# Exploring a minibinder against an antitoxin Panacea domain

Our target was the bacterial Antitoxin SocA-like Panacea domain-containing protein.

Target sequence: MADIKAARIRIAKVFGTEEAPEVNRKSLLIYRAYLLQRLDQTAVITGREDFLWEEFYVFGPGEKDKYEKLKKKRASYTDEFELIDILGKIVEERDLIARVKRLSDGKTFDIGLSWLTAKEKKTGTYQLFDDFATWVVNW

Starting minibinder sequence: QESPEEKFIKRFLEERRDMFEEFFKNDGNKRKIKKFIKKLLKKIFRRLGIKNIKDMDKVKEIFFELLAELFPDYGYYIEEIAELIEEE

This is the structural model for those sequences.
């Protein structure tokens, strides 16, 4: 709760307003521009938590052998990535789409930005990822 | 009006609709779906920044209400799972 108070202040500054707007297409495009100017794109990025498709295997009934095979073709929350781009195309008016490159094999994936975090927690880039994910959920 | 928590939980459940339908069709998976739901609730609590018992109980109530709305044919089954989770 204390974290969301501080996040509320930082998020409002993204828009230059006293209070942040609700999440919609217009506000997402403003946030995208803000992030592209400030994110350290050399930062190592990983999943904030298991991605949606992984839930079936991580704590659902999915078979572990199949999970390990699928992880080779699909992005896993345990993978490490670098940010290539934040796409201008917004689907669903709910999240931004990050285009990322997996460091282990060079494969490219499009992943919801709110599902990602910077691996190094004591950085401005980590704070930017965390604040965006907080805004998407709570506004 | 619909709270931010209700909007989030509704969307959260809709993203997982097919998986719940598979679980509900297989009556022998009651223990597995209980475990799965407990882990989903933990994700929801973390995403919403909820730590106290009262707010957790409110979120659980919303979760099961919305799940039952999504799957009306499985209302009694969902209620049984909710009771099992309330046991700790």
């Amino acid at each position: 709760m204390a974290d969301i108070k501080a996040a509320r202040i930082r998020i409002a500054k993204v828009f230059g307003t006293e209070e942040a707007p609700e999440v919609n297409r217009k506000s997402l495009l403003i946030y995208r521009a803000y992030l592209l100017q400030r994110l350290d794109q050399t930062a190592v990025i990983t999943g904030r938590e298991d991605f949606l498709w992984e839930e079936f295997y991580v704590f659902g009934p999915g078979e572990k052998d199949k999970y390990e095979k699928l992880k080779k073709k699909r992005a896993s929350y345990t993978d490490e990535f670098e940010l290539i781009d934040i796409l201008g195309k917004i689907v669903e008016e709910r999240d931004l789409i990050a285009r990322v490159k997996r460091l282990s094999d060079g494969k490219t994936f499009d992943i919801g930005l709110s599902w990602l975090t910077a691996k190094e927690k004591k950085t401005g880039t980590y704070q930017l990822f965390d604040d965006f994910a907080t805004w998407v959920v709570n506004w | 009006q619909e709270s931010p928590e209700e909007k989030f939980i509704k969307r959260f459940l809709e993203e997982r609709r097919d998986m719940f339908e598979e679980f509900f069709k297989n009556d022998g998976n009651k223990r597995k779906i209980k475990k799965f739901i407990k882990k989903l609730l933990k994700k929801i609590f973390r995403r919403l920044g909820i730590k106290n018992i009262k707010d957790m109980d409110k979120v659980k109530e919303i979760f099961f209400e919305l799940l039952a709305e999504l799957f009306p044919d499985y209302g009694y089954y969902i209620e049984e799972i909710a009771e099992l989770i309330e046991e700790e």

Every structure here was predicted, and every binding outcome was inferred from those predictions rather than measured.

## F8→Y/I50→A

Looking at F8→Y/I50→A, the predicted binding verdict was neutral, so the starting sequence remained our baseline. On the binder's first helix, F8 rested against target V137, and tyrosine, the same ring with a hydroxyl added, did likewise. Binder loop position 50 made no lasting contact as either residue. Elsewhere, binder P4 reached target N138, while binder R47 came near another positive charge, target R48.

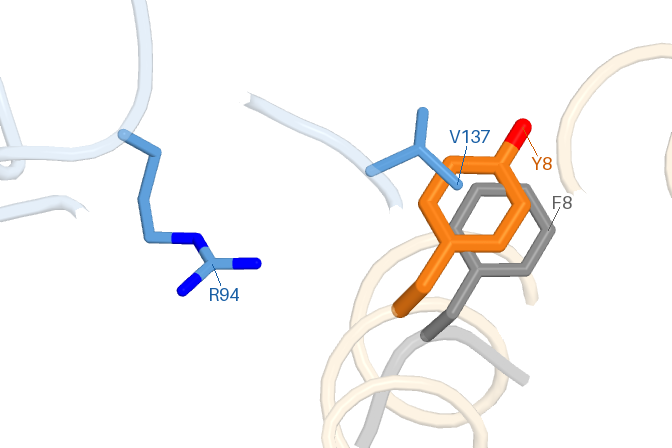
F8→Y beside target R94 and V137, with the old side chain gray, the new one orange and target residues blue. Only one of the repeated predictions is pictured each time, with dashes for its possible hydrogen bonds; the text follows the consensus of the predictions, so the two can differ.

## E15→S/F36→W

Predicted binding after E15→S/F36→W remained comparable, and neither change was kept. Binder position 15 only grazed target L52 either way. On the second helix, F36 had lain against target F59 and G60; tryptophan met only F59, so the larger ring found no new partner.

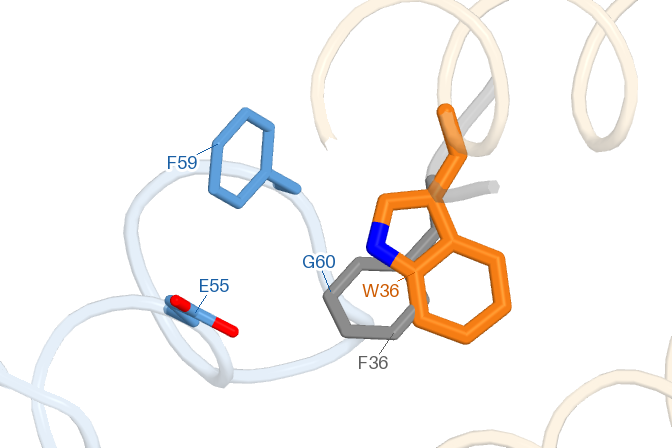
F36→W with target E55, F59 and G60.

## R47→F/L48→S

Following R47→F/L48→S, the complex was predicted to be less stable, and the baseline stood. On the second helix, R47 had formed a salt bridge with target E49, and both R47 and L48 had leaned on target V137. This design could not be placed reliably, so we can only infer that losing the charge, the greasy leucine or both was costly.

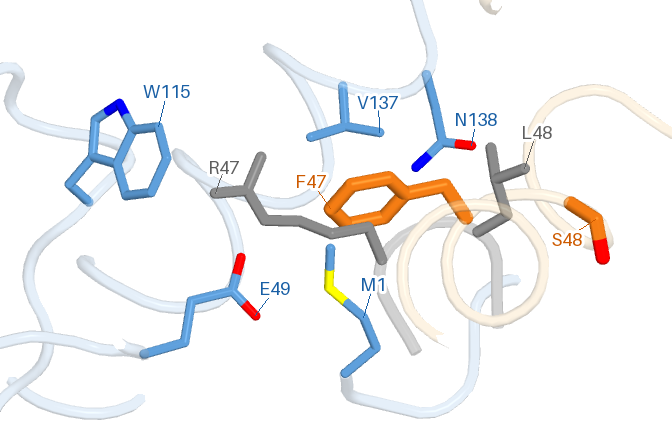
R47→F/L48→S with target M1, E49, W115, V137 and N138.

## L40→N/R47→E

Honestly, the L40→N/R47→E design looked like a step backward in the prediction, and it was dropped. Binder L40 had offered target F59 a hydrophobic surface, which asparagine supplies poorly. Glutamate at 47 reversed the charge that had paired with target E49. Either could have hurt, but no dependable binding arrangement emerged for us to inspect.

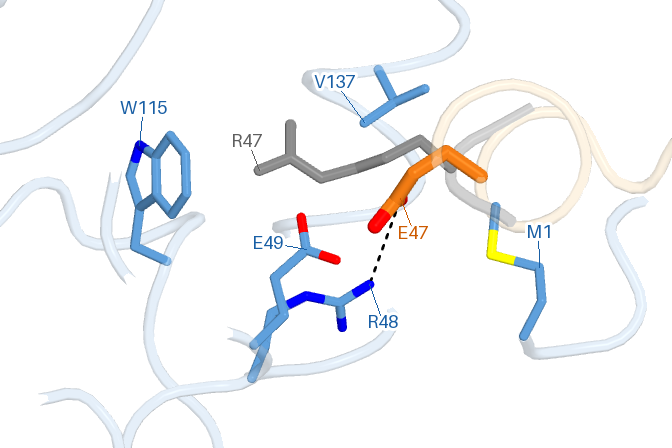
R47→E with target M1, R48, E49, W115 and V137.

## F36→D/K39→R

For F36→D/K39→R, the computed verdict was neutral, leaving the baseline in place. Both second-helix positions still met target F59, but the binder shifted. Its M19 moved from target F56 to F59, and its K32 hydrogen-bonded to the F59 backbone, while its R11 and F23 let go of target R94 and P61, respectively. Gains and losses may have balanced.

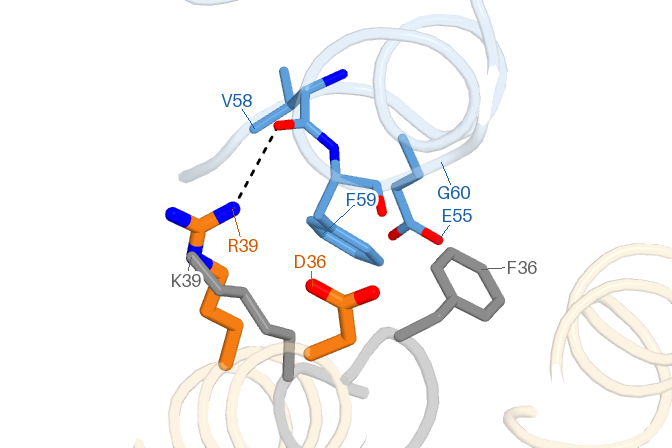
F36→D/K39→R with target E55, V58, F59 and G60.

## R47→K/L48→M

Modelled binding after R47→K/L48→M stayed comparable, so the baseline held. Methionine preserved leucine's contact with target V137. Lysine gave up arginine's contacts with target E49 and V137 and lay against target W115. Apparently that particular salt bridge was dispensable in this setting.

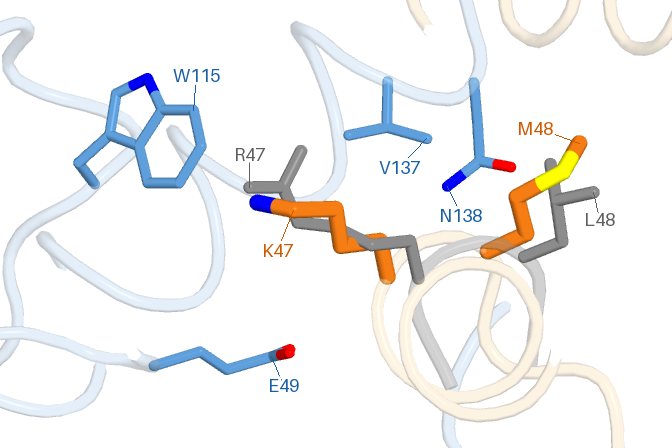
R47→K/L48→M with target E49, W115, V137 and N138.

## M19→R/K43→R

Following M19→R/K43→R, the modelled complex was about equally stable, and nothing was carried forward. Position 19, on the first helix, still touched target F56. Now, notice K43 on the second helix: it formed salt bridges with an acidic cluster, target E49, D50 and E55. Arginine preserved those, perhaps explaining the tolerance, although it lost contact with target F59 and a hydrogen bond to the D50 backbone.

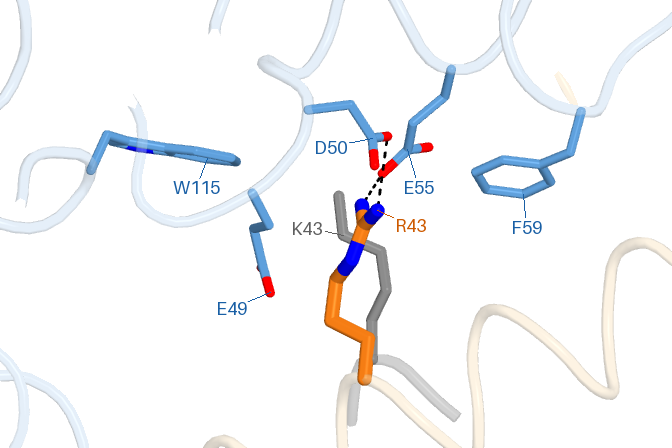
K43→R with target E49, D50, E55, F59 and W115.

## G28→Y/K39→G

The G28→Y/K39→G design looked like a large improvement in predicted binding and became the baseline. In a binder loop, G28 had had no steady partner; tyrosine reached target P61, and aromatic faces sit well against proline rings. Meanwhile, removing the K39 side chain left only a glancing contact with target F59, and binder F23 picked up target F56. The new ring, the extra room or both may have helped.

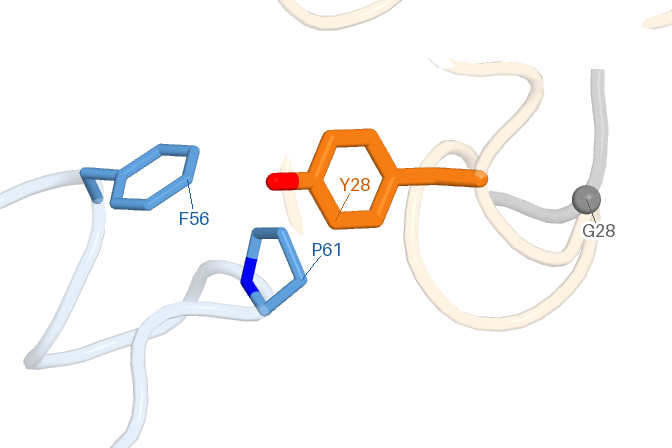
G28→Y with target F56 and P61, the old binder laid onto the new pose.

## E15→K/M19→I

Looking at E15→K/M19→I, the predicted verdict was favorable, and both first-helix changes joined the baseline. K15 still skimmed target L52 and now also brushed target E92, where a positive charge might be more welcome. Isoleucine kept methionine's contact with target F56, using a less flexible side chain. Such similar contacts did not clearly explain the gain.

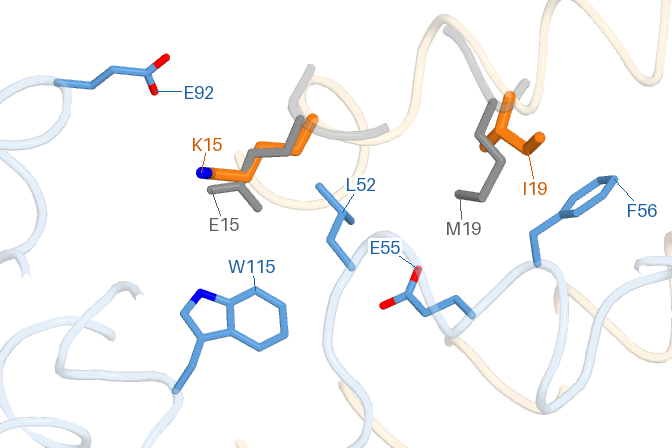
E15→K/M19→I with target L52, E55, F56, E92 and W115.

## F23→L/K43→E

Predicted binding after F23→L/K43→E deteriorated sharply, and the pair was discarded. Glutamate put a negative charge beside target E49, D50 and E55, presumably turning lysine's attraction into repulsion. On the first helix, L23 kept target P61 but lost F56, so we cannot blame the charge alone. A new contact between binder K35 and target F59 did not compensate.

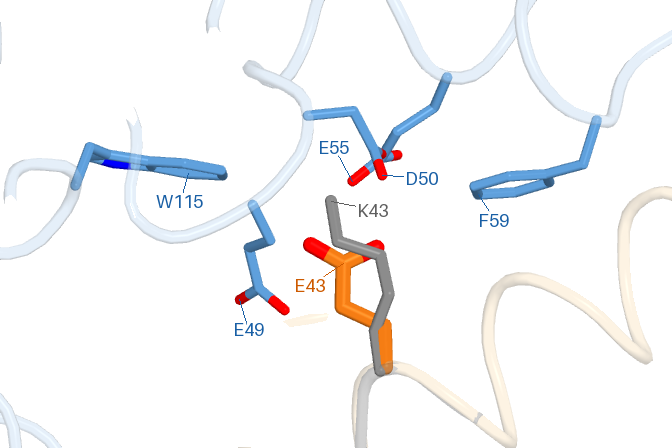
K43→E with target E49, D50, E55, F59 and W115.

## G39→Q/R47→Q

Following G39→Q/R47→Q, the computed complex was less stable, so the baseline stayed. Q39 put a side chain back against target F59. Q47 held on to target V137 but lost arginine's salt bridge to E49 and its contact with W115, and binder K43 fitted less closely against target D50. Crowding at 39 and lost contacts at 47 were both plausible causes.

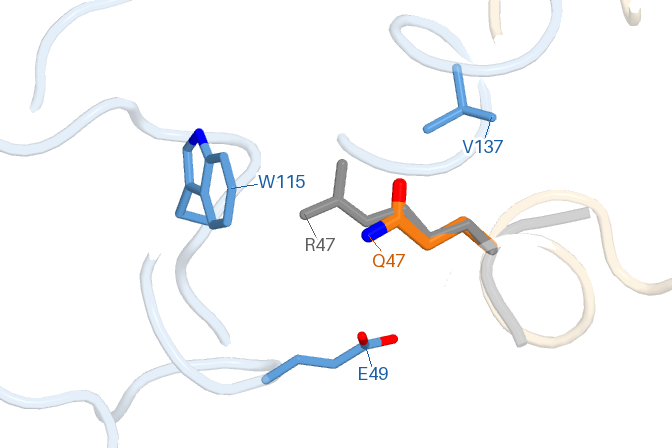
R47→Q with target E49, W115 and V137.

## K43→E/R46→M

Frankly, K43→E/R46→M looked like a big step backward in the model and was not kept. Again E43 faced the target's acidic cluster. One helical turn along, methionine touched target E49 but could not replace R46's salt bridge. Binder R47 settled against E49, while binder I19 and F23 both left target F56. Charge mismatch seemed the likeliest explanation.

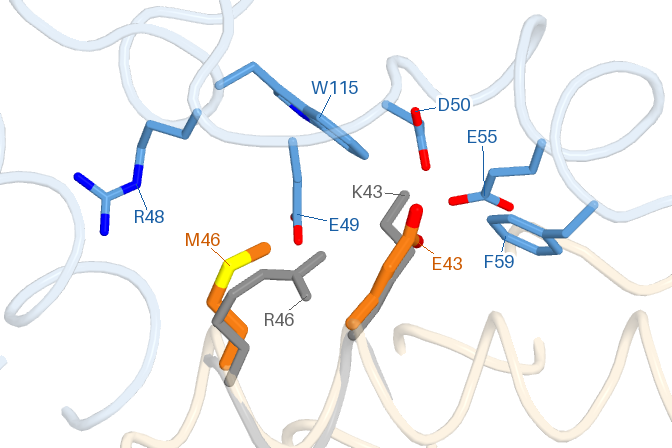
K43→E/R46→M with target R48, E49, D50, E55, F59 and W115.

## R11→D/L40→Q

For R11→D/L40→Q, the predicted verdict was strongly unfavorable, and the baseline stood. On the first helix, R11 had rested against target R94 despite their like charges, so you might have expected aspartate to help. But glutamine also made binder position 40 polar, where leucine had met target F59. As with the design containing L40→N, no trustworthy placement emerged, which cast suspicion on losing L40 without clearing D11.

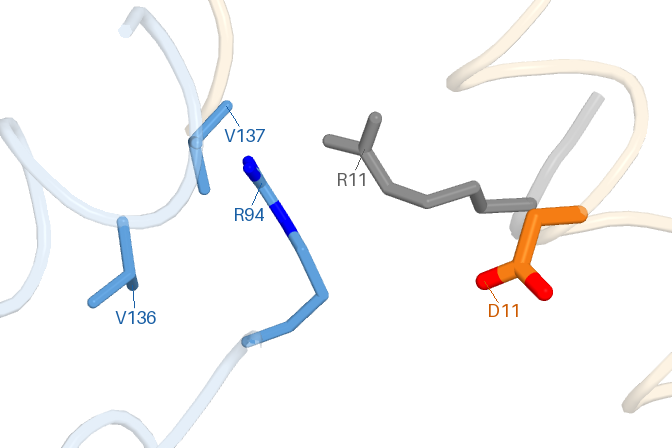
R11→D with target R94, V136 and V137.

## G39→A/K43→R

Computed binding after G39→A/K43→R deteriorated greatly, and both changes were dropped. Alanine made fuller contact with target F59 than glycine had, and arginine kept the salt bridges to the acidic cluster. Yet binder I19 and F23 lost target F56, which binder E22 now touched, and binder F36 lost target G60. Arginine had been tolerated earlier, so perhaps even a methyl group at 39 disturbed the fit, or arginine suited this baseline less.

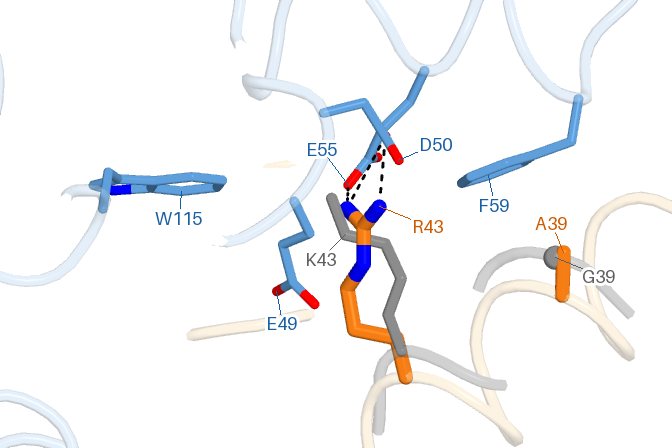
G39→A/K43→R with target E49, D50, E55, F59 and W115.

## N29→S/K35→D

Following N29→S/K35→D, the complex was predicted to be about as stable, and the baseline was unchanged. Binder loop position 29 had no regular partner, and position 35, on the second helix, only skirted target F59 before and after. This charge reversal probably mattered little because it sat at the interface's edge.

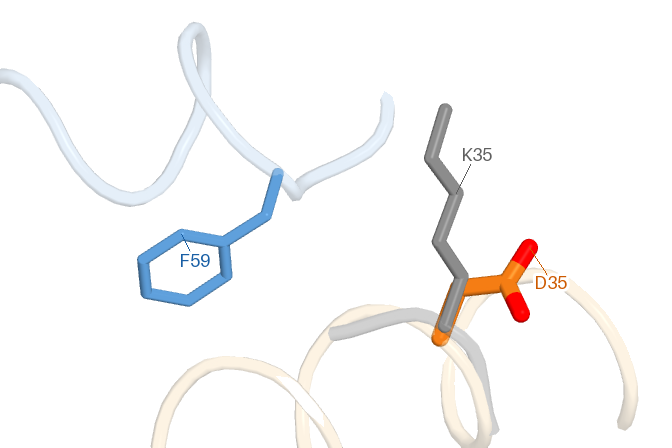
K35→D with target F59.

## P4→K/F45→Y

Honestly, P4→K/F45→Y looked like an improvement in the prediction, and it became the baseline. Near the start of the first helix, P4 had made no persistent contact; lysine lay against target N138 and hydrogen-bonded to it, which proline's side chain cannot do. Position 45, on the second helix, engaged the target in neither form. The new bond offered the visible explanation, though an indirect contribution from Y45 remained possible.

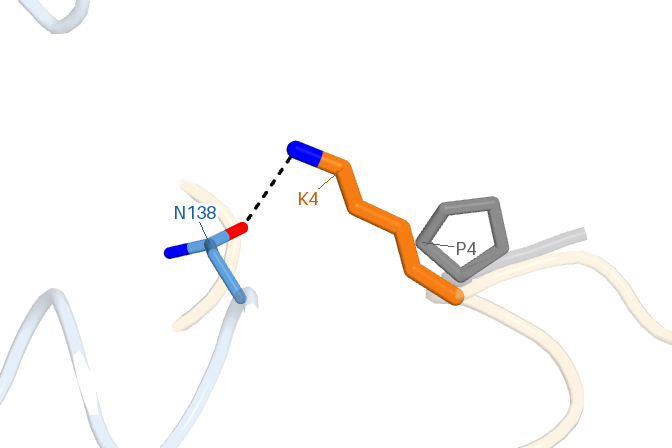
P4→K with target N138.

## I19→L/G39→P

Looking at I19→L/G39→P, the modelled verdict was unfavorable, so neither change stayed. Leucine still met target F56, and proline pressed on target F59 where glycine had hardly reached. Binder F23 lost target F56, while binder R47 traded target W115 for a backbone hydrogen bond with N138. Proline may have strained the second helix or simply filled useful space.

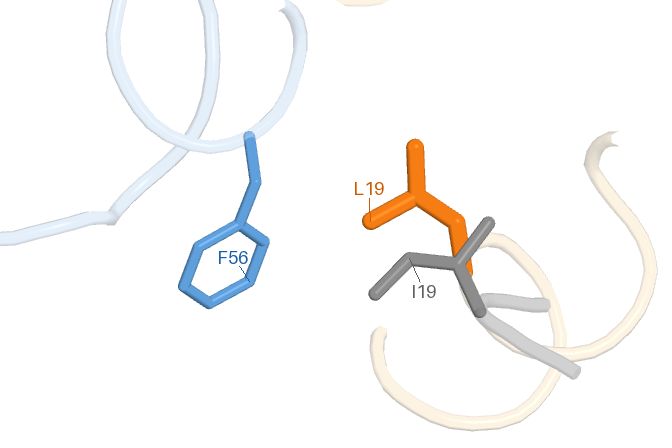
I19→L with target F56.

## R16→V/Y28→L

Predicted binding after R16→V/Y28→L deteriorated severely, and the baseline held. On the first helix, R16 had both lain along target L52 and formed a salt bridge with target E55; valine has neither that reach nor that charge. Leucine removed the binder ring that had met target P61. Without a reliable model of this complex, either loss remained a candidate.

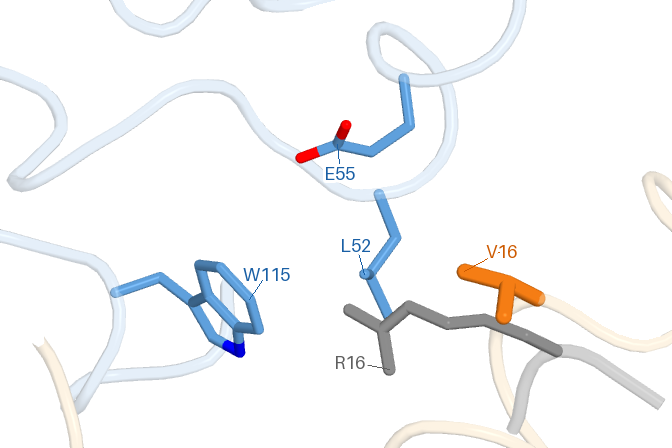
R16→V with target L52, E55 and W115.

## K4→R/K43→H

Following K4→R/K43→H, the predicted complex was less stable, and the design was set aside. R4 kept the hydrogen bond to target N138 but not the snug fit. H43 still touched target E49 and F59 and hydrogen-bonded to D50, but lysine's salt bridges were gone. Histidine, shorter and mostly uncharged, probably served the acidic cluster poorly.

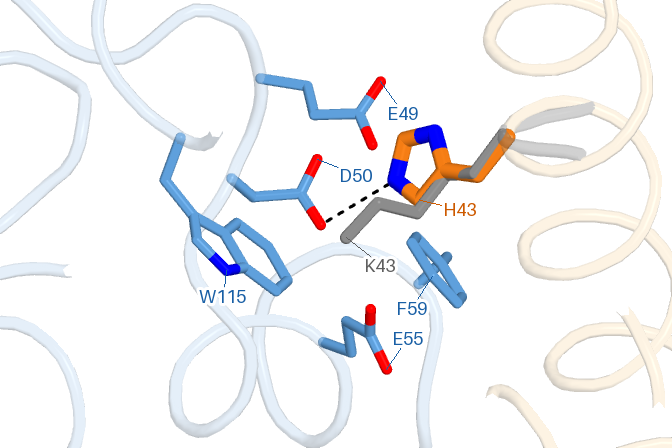
K43→H with target E49, D50, E55, F59 and W115.

## P4→K/E15→K/M19→I/G28→Y/K39→G/F45→Y

The best design overall carried these six changes. It was predicted to bind far better than the start, with a confidently modelled interface.

Final sequence: QESKEEKFIKRFLEKRRDIFEEFFKNDYNKRKIKKFIKGLLKKIYRRLGIKNIKDMDKVKEIFFELLAELFPDYGYYIEEIAELIEEE

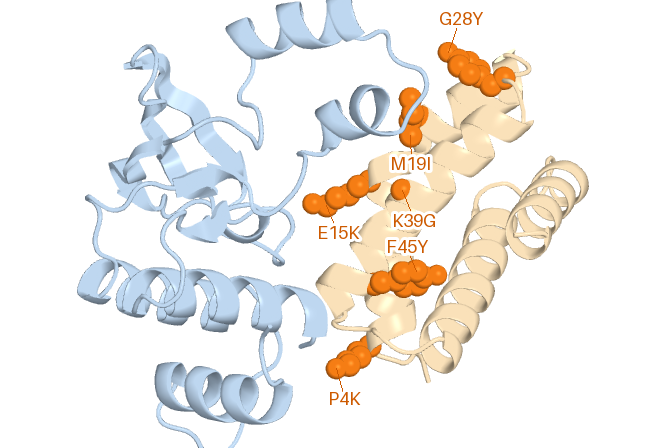
The whole final complex, with the target pale blue, the binder pale orange and side chains that differ from the start as orange spheres.

So what did this target want? The predictions favored positive side chains facing its acidic cluster: binder K43 bridging E49, D50 and E55, supported by binder R16 at E55 and binder R46 and R47 at E49. They also favored hydrophobic or aromatic cover nearby, with binder I19 and F23 on target F56, binder F23 and Y28 on target P61, and binder L40 and the more forgiving F36 on target F59. Binder F8 and R47 covered target V137, and binder K4 gave target N138 a hydrogen-bond donor.

The predictions disfavored designs that removed the positive charge at binder position 43 or 47, made 40 polar, restored a side chain at 39 once glycine was there, or shortened R16 and Y28 together. Because changes always came in pairs, each single-position preference remained an inference. Taken together, they favored keeping the charges matched, covering the target's rings and leaving room beside target F59.